# Designing a minibinder against a Photobacterium OmpA-like protein

A tyrosine lies on a beta strand of the target with phenylalanines close by, making an aromatic patch bordered by charged side chains. The target is an OmpA-like domain-containing protein from Photobacterium, and the starting design is a 68-residue minibinder that lays two helices across this patch. Every structure and every effect on binding described here is a computer prediction, and none is measured.

Target sequence: MKWMKAGVFTLASLIMLGCQSTSNGPEKAEEPYNRAAVERYVDQLYTKTERVVSAQDGMVSRDGNQISILLDGDRSFDYNSAYIRSDSHKVLSALSALMAKNEKAKLFIGGHTDSKGREEYNRSLSQKRANSVAHYLKLRGVEDERISTYGFGEVSPIADNATSWGRQKNRRIDIRITPILDEF

Starting binder: NIEEIIIQLFKNHQKLLDKVDKDDDDDDDDDDDDDDDGFFGFYNKKKKEIYKQIIQLLLQLYDSLYSQ

Predicted structure:
Amino acid sequence: MKWMKAGVFTLASLIMLGCQSTSNGPEKAEEPYNRAAVERYVDQLYTKTERVVSAQDGMVSRDGNQISILLDGDRSFDYNSAYIRSDSHKVLSALSALMAKNEKAKLFIGGHTDSKGREEYNRSLSQKRANSVAHYLKLRGVEDERISTYGFGEVSPIADNATSWGRQKNRRIDIRITPILDEF
Amino acid sequence: NIEEIIIQLFKNHQKLLDKVDKDDDDDDDDDDDDDDDGFFGFYNKKKKEIYKQIIQLLLQLYDSLYSQ
């Protein structure tokens, strides 16, 4: 997605500068986990995730060992509601089954709104929406300890809130899937 | 575990934001002029801005844990 590259590029620039300047000053330290096994696990999980998330539902991307799923907020929730719409039950059910089978991964679920309305209201709504998704996953066998949620409200936009199209892109659920390193 | 610490900071930061928002709601009086709240209005506005910047930084740190 080219428009996500603008936001990701800015974050990636900061990350790459940090990684270049601080990467393993005292090299040769043994890693506490198997890097190759982690990478293979994330590769396979990414491929499976792409198969269950359609272009209509959202987008799947990867950065290193982090898989990101962007779900369209308007397909997931009605206006001012945290109740999950039937339009997204199929993708959420498939993700639940996938995550229940892949016990070495964990999820961080962020809720996001556009900039319309009161900031504190948007933060509360986005938290409730993230919690609704988390609850859906838990009911379908994903362990509670593997899921964290946060309601970002409007403070982390990925598109221009001045346009209707940008506001639609900002109304979203972001799911970040990462490996549980201790399991490797 | 650094990731767990970042997640806990998200949760702690959420609690702080909720507390600030509740304090603003407790000033529910006849006074409609928020721009003229003087120093306390300005101070609370700055606190909210700082907290928002912190959450953006936390997200950037979280995303950096698994990048190359």
């Amino acid at each position: 997605m080219k428009w996500m590259k603008a936001g990701v590029f800015t974050l990636a620039s900061l990350i790459m500068l940090g990684c270049q300047s601080t990467s393993n000053g005292p090299e040769k330290a043994e890693e506490p986990y198997n890097r190759a096994a982690v990478e293979r696990y994330v590769d396979q999980l990414y491929t499976k995730t792409e198969r269950v998330v359609s272009a209509q539902d959202g987008m799947v991307s990867r950065d290193g060992n982090q898989i990101s799923i962007l779900l369209d907020g308007d397909r997931s929730f009605d206006y001012n509601s945290a109740y999950i719409r039937s339009d997204s039950h199929k993708v959420l059910s498939a993700l639940s089954a996938l995550m229940a089978k892949n016990e070495k991964a964990k999820l961080f679920i962020g809720g996001h709104t556009d900039s319309k309305g009161r900031e504190e209201y948007n933060r509360s709504l986005s938290q409730k929406r993230a919690n609704s998704v988390a609850h859906y996953l838990k009911l379908r066998g994903v362990e509670d300890e593997r899921i964290s949620t946060y309601g970002f409200g409007e403070v982390s936009p990925i598109a221009d809130n001045a346009t209707s199209w940008g506001r639609q892109k900002n109304r979203r659920i972001d799911i970040r899937i990462t490996p549980i390193l201790d399991e490797f | 575990n650094i990731e767990e610490i970042i997640i806990q900071l998200f949760k702690n930061h959420q609690k702080l934001l909720d507390k600030v928002d509740k304090d603003d709601d407790d000033d529910d009086d006849d006074d409609d002029d928020d721009d003229d709240d003087g120093f306390f209005g300005f101070y609370n506005k700055k606190k909210k801005e700082i907290y928002k910047q912190i959450i953006q930084l936390l997200l950037q740190l979280y995303d950096s844990l698994y990048s190359q």

The patch consists of the target's Y150, F108 and F152. Each round makes one or more replacements in the running best, which at first is the starting binder.

Round 1. F10->Y adds a hydroxyl to a ring on the binder's first helix that rests against the target's F108, Y150 and F152. Computationally, the variant binds far less well than the running best, and it is dropped. It cannot be placed reliably on the target, so its contacts are unknown. A plausible reason is that the hydroxyl must shed water to enter the aromatic patch and finds no hydrogen-bond partner there.

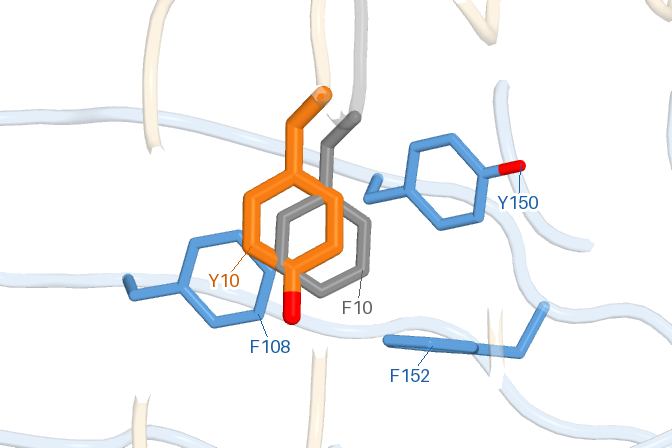
F10->Y beside the target's F108, Y150 and F152, with the old side chain in gray, the new one in orange and target residues in blue. These views use one predicted model apiece and draw its polar contacts as dashes; the text follows the consensus of the predictions, so the two can differ.

Round 2. I5->E puts a negative charge at a first-helix position that has no lasting contact with the target. The replacement probably leaves binding about as tight as before, and it is not kept. The binder shifts somewhat, but E5 finds no steady partner either, which may explain why both side chains are tolerated.

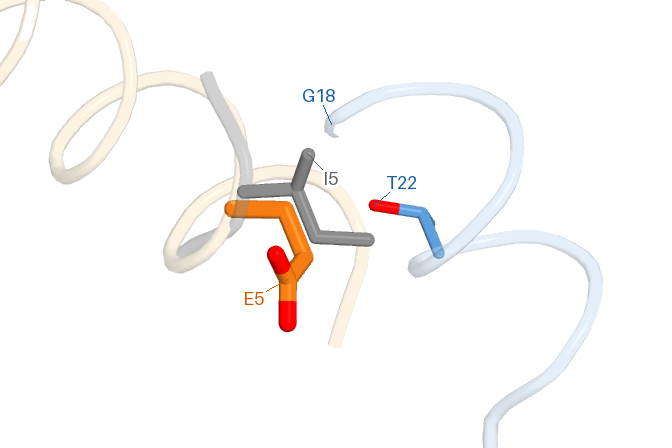
I5->E near the target's G18 and T22, with the old binder laid onto the new pose.

Round 3. Q14->R/L59->W/Y66->F alters both helices. The binder's Q14 touches the target's Y150, and its L59 meets the target's F152 and R176. Its Y66 lies against the target's N65, Q66, T178, P179 and L181, hydrogen bonding to K106 and the N65 backbone. Predicted affinity stays about as it is, so the running best stands. In a shifted pose, R14 reaches the target's Q127 as well as Y150, while W59 adds the target's F108 and D174 and a hydrogen bond to S156. F66 touches the target's D63, Q66 and T178 without the old hydrogen bonds. Gains and losses may cancel, but the separate effects are unknown.

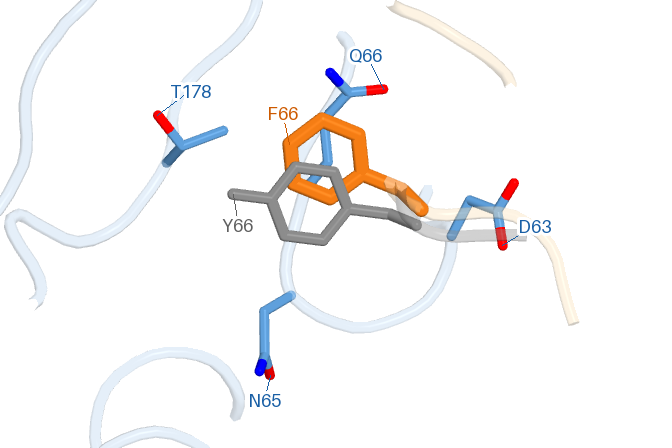
Y66->F with the target's D63, N65, Q66 and T178, the old binder laid onto the new pose.

Round 4. Q60->L swaps a polar second-helix residue, which makes no consistent target contact, for a hydrophobic one. The variant is predicted to be a worse binder than the running best and is set aside. No dependable pose emerges, and the contacts do not explain the loss.

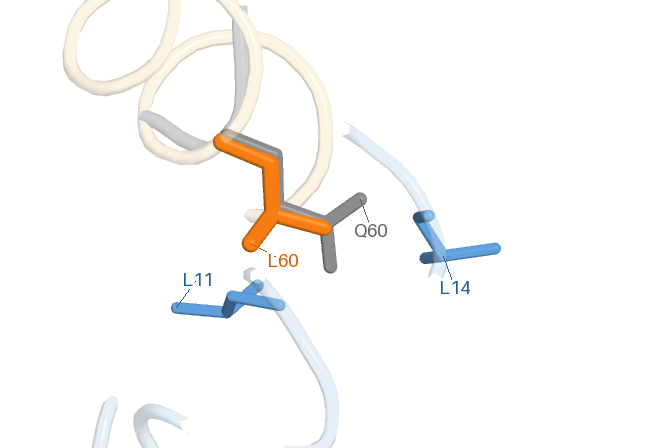
Q60->L near the target's L11 and L14, with the variant laid onto the earlier pose.

Round 5. S67->W replaces a small residue in the binder's closing loop that hydrogen bonds to the target's D63. If the binder takes on this replacement, its engagement will likely be badly impaired, so S67 stays. The variant has no clear placement. Losing the serine's hydrogen bond could be responsible, as could crowding by the much larger indole ring.

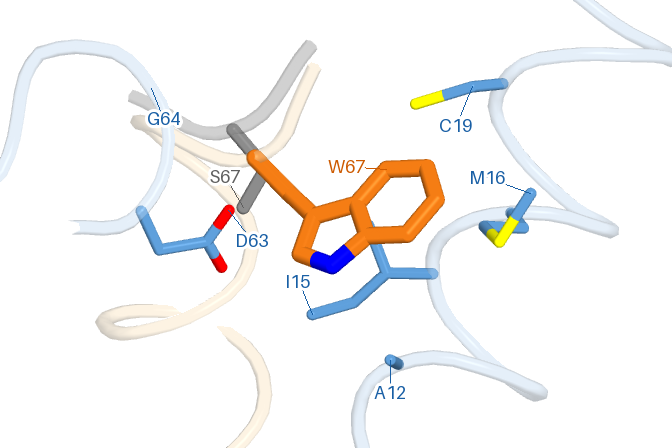
S67->W with the target's A12, I15, M16, C19, D63 and G64, the variant laid onto the earlier pose.

Round 6. D21->T/I55->K/Y66->Q changes widely separated parts of the interface. The binder's D21 forms a salt bridge with the target's R123 while sitting near the like-charged E120. Its I55 covers the target's Y150 and F152, and its Y66 lies by the target's N65 and T178. In the computation, this binder compares very unfavorably with the running best and is discarded. No trustworthy pose is found. Putting a charged lysine against aromatic rings may be costly, but so may the loss of the salt bridge or the tyrosine ring.

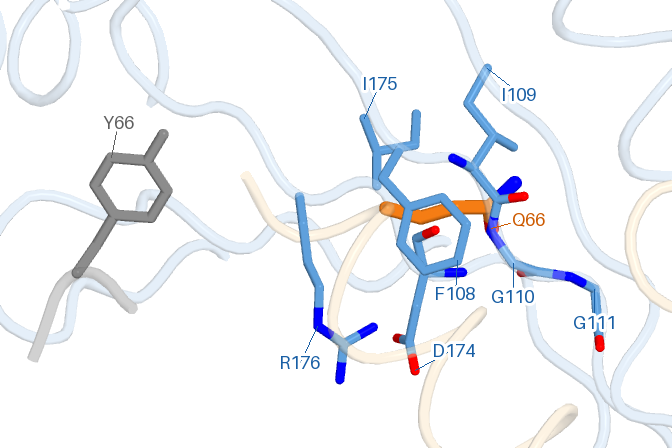
Y66->Q with target residues including F108, D174 and R176, the variant laid onto the earlier pose.

Round 7. K52->L/L59->F/Y62->R reworks the second helix. The binder's K52 pairs with the target's E119 and touches V155. Its L59 contacts the target's F152 and R176, and its Y62 contacts the target's F108 and R176. Together the replacements probably make binding much looser, and none is kept. Where the variant would sit is uncertain. Leucine cannot form the salt bridge, and the new arginine could repel the target's R176, though this round cannot separate the causes.

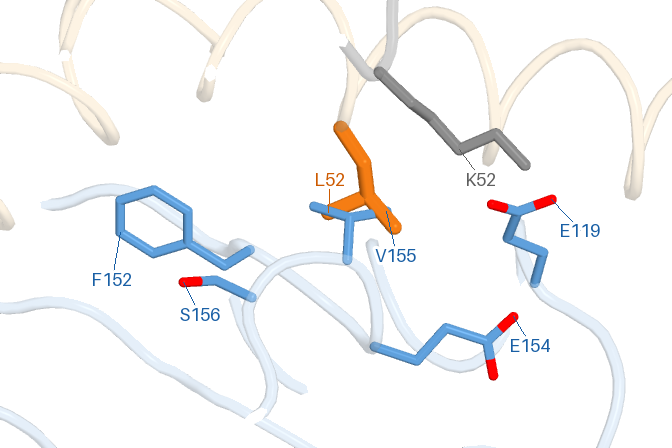
K52->L with the target's E119, F152, E154, V155 and S156, the variant laid onto the earlier pose.

Round 8. I7->V/D21->E/Y66->L shortens the binder's I7, which leans on the target's F108 and S148. It also lengthens the acid paired with the target's R123 and removes the ring beside the target's N65 and T178. The set sharply weakens predicted affinity, leaving the running best unchanged. No reliable contacts can be read. Smaller side chains may leave gaps, and the longer acid may come closer to the target's E120, but no single replacement can be blamed.

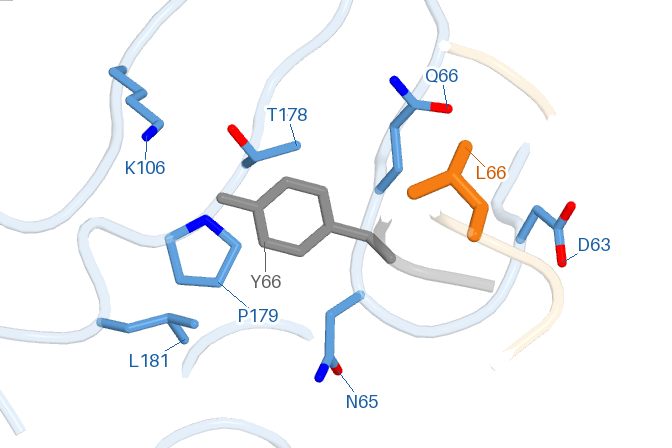
Y66->L among the target's D63, N65, Q66, K106, T178, P179 and L181.

Round 9. F10->M/L59->W/Y66->F revisits the binder's F10 on the aromatic patch, its L59 against the target's F152 and R176, and its Y66, hydrogen bonded to the target's N65 and K106. The variant is modelled as a better binder and becomes the running best. The pose shifts, with M10 on the target's Y150 and F152, W59 across its F108, F152 and R176, and F66 against its Q66 and T178. The binder's E4 gains a salt bridge to the target's K106, and its Q14 a hydrogen bond to the target's Y150. Flexible, nonpolar methionine may let the helices settle while tryptophan covers the target's F108, which binder positions 10 and 62 no longer touch. W59 and F66 also appear in round 3 without a net gain, but alongside R14, so credit belongs to the combination.

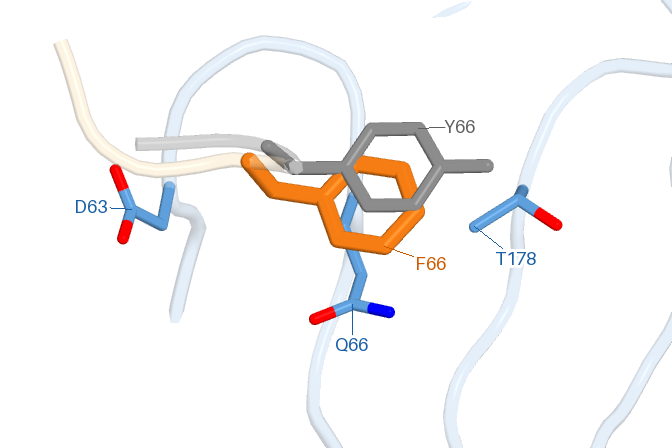
Y66->F beside the target's D63, Q66 and T178, with the old binder laid onto the new pose.

Round 10. L57->E places an acid where a second-helix leucine touches the target's V8. With this replacement, engagement is likely to be impaired, and L57 is retained. E57 still lies against the target's V8, suggesting that the trouble is chemical: valine offers a carboxylate nothing in return for the water it displaces.

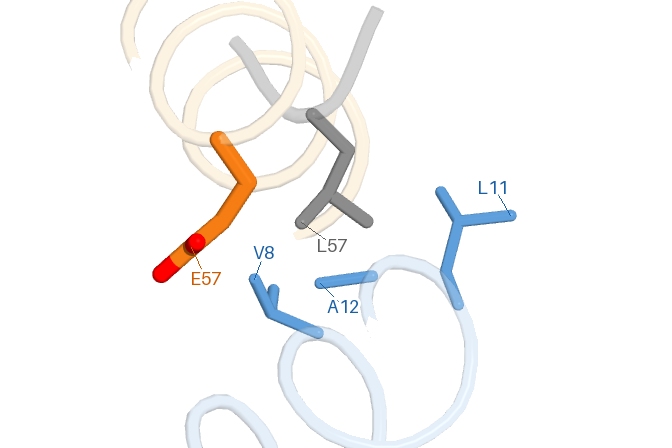
L57->E with the target's V8, L11 and A12.

Round 11. E4->Y exchanges the binder's glutamate, now salt bridged to the target's K106, for an aromatic residue. Computationally, the variant binds less well than the running best, so E4 stays. Y4 only grazes the target's S148, which seems poor compensation for the lost charge pair.

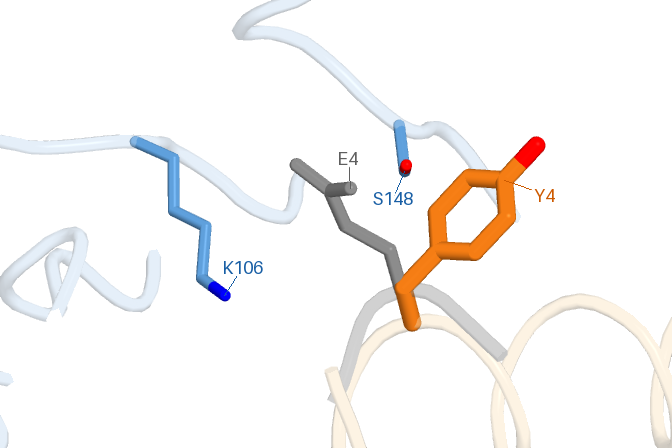
E4->Y with the target's K106 and S148.

Round 12. K52->A trims the binder lysine that forms a salt bridge with the target's E119. This probably leaves the binder holding the target far less tightly, and it is dropped. No credible pose results. Because the replacement comes alone, it points to the lysine's importance, most likely through its charge. The same loss may contribute in round 7, where leucine takes this position.

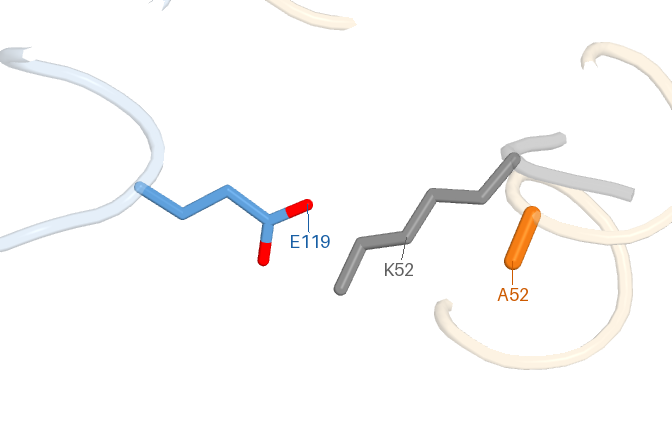
K52->A opposite the target's E119, with the variant laid onto the earlier pose.

Round 13. I54->Q makes a second-helix position polar where isoleucine has no persistent target contact. Predicted affinity improves, and the variant becomes the running best. Q54 has no steady target partner either, and the changes appear on the first helix. The binder's M10 gains a hydrogen bond involving backbone with the target's Y150, and its Q14 gains one to the target's G151 backbone. Its L17 takes over from Q14 in touching the target's R123. The effect appears indirect, perhaps through a small adjustment between the helices.

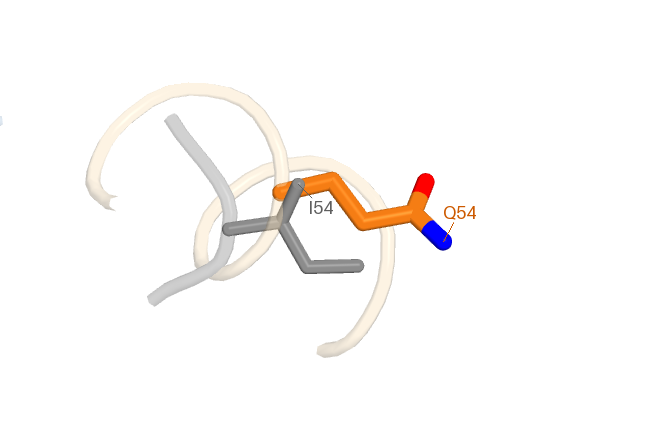
I54->Q, with no target residue close enough to be drawn.

Round 14. Q14->R replaces the binder glutamine that rests on the target's Y150 and hydrogen bonds to it and to the G151 backbone. The variant is expected to be a better binder than the running best and takes its place. The pose shifts, and R14 lies along the target's R123 and Y150, hydrogen bonding to Q127 and the backbones of R123 and G151. Arginine's reach and its hydrogen-bond donors seem to outweigh repulsion from the target's R123. The same replacement brings no net gain in round 3, so its value may depend on the residues that accompany it.

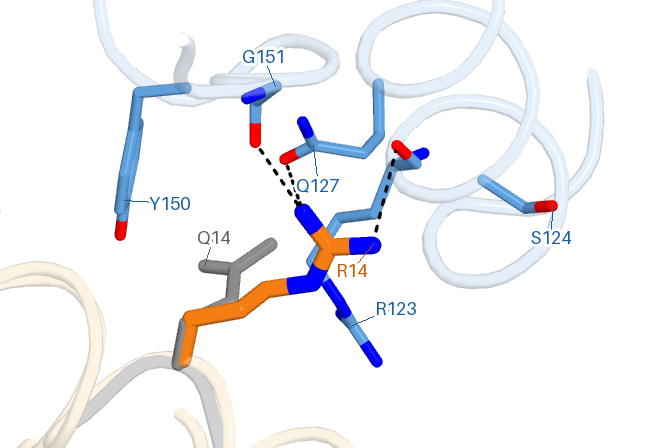
Q14->R with the target's R123, S124, Q127, Y150 and G151, the old binder laid onto the new pose.

Round 15. N1->S changes the binder's first residue, which only brushes the target's K106. Engagement will likely be preserved at about the same level, and the running best keeps N1. S1 hydrogen bonds to the target's K106, but an exposed bond at a flexible chain end may be worth little.

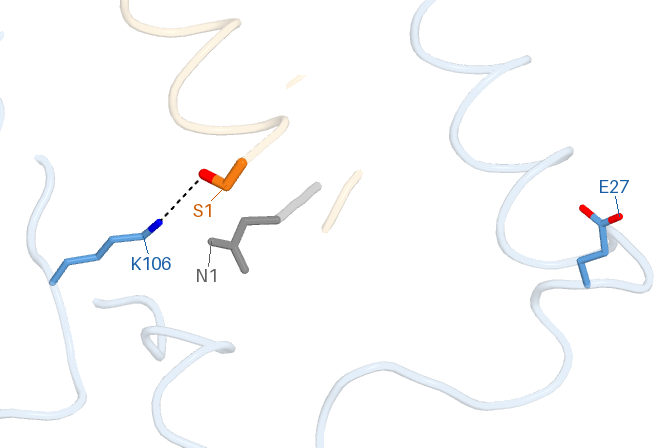
N1->S with the target's E27 and K106.

The best design overall comes from round 14 and carries F10->M/Q14->R/I54->Q/L59->W/Y66->F. It is predicted to bind far better than the starting binder, and its interface is modelled with confidence.

Final binder: NIEEIIIQLMKNHRKLLDKVDKDDDDDDDDDDDDDDDGFFGFYNKKKKEIYKQQIQLLWQLYDSLFSQ

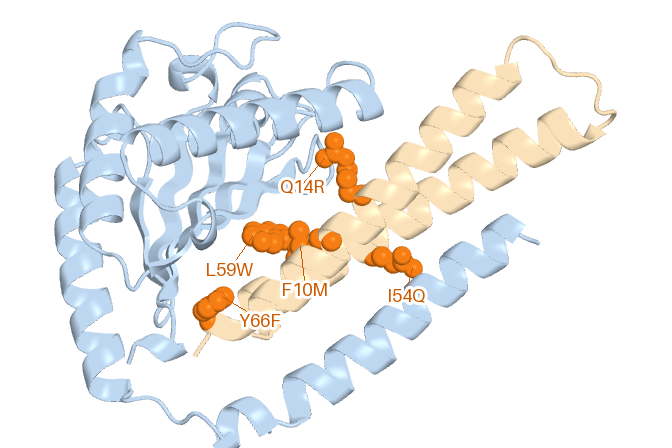
The whole final complex, with the target in pale blue, the binder in pale orange and side chains that differ from the start as orange spheres.

The predictions favor a binder that covers the target's F108, Y150 and F152 with hydrophobic side chains at positions 7, 10, 55 and 59. Methionine at 10, tryptophan at 59 and the more outlying phenylalanine at 66 are favored as a set. Alongside them, position 14 suits an arginine that reaches the target's Q127 and nearby backbone. Away from the patch, leucine is preferred to glutamate at 57, and glutamine to isoleucine at 54.

Around the rim, the predictions favor complementary charges. The clearest cases are the binder's K52 opposite the target's E119 and its E4 opposite the target's K106. In the final model, the binder's D18 and D21 also pair with the target's R123, and its D63 with the target's R176, although none is tested alone. The changes to avoid are adding a hydroxyl to the ring at 10, removing the charge at 4 or 52, putting leucine at 60, and trading the small, hydrogen-bonding serine at 67 for a bulky ring.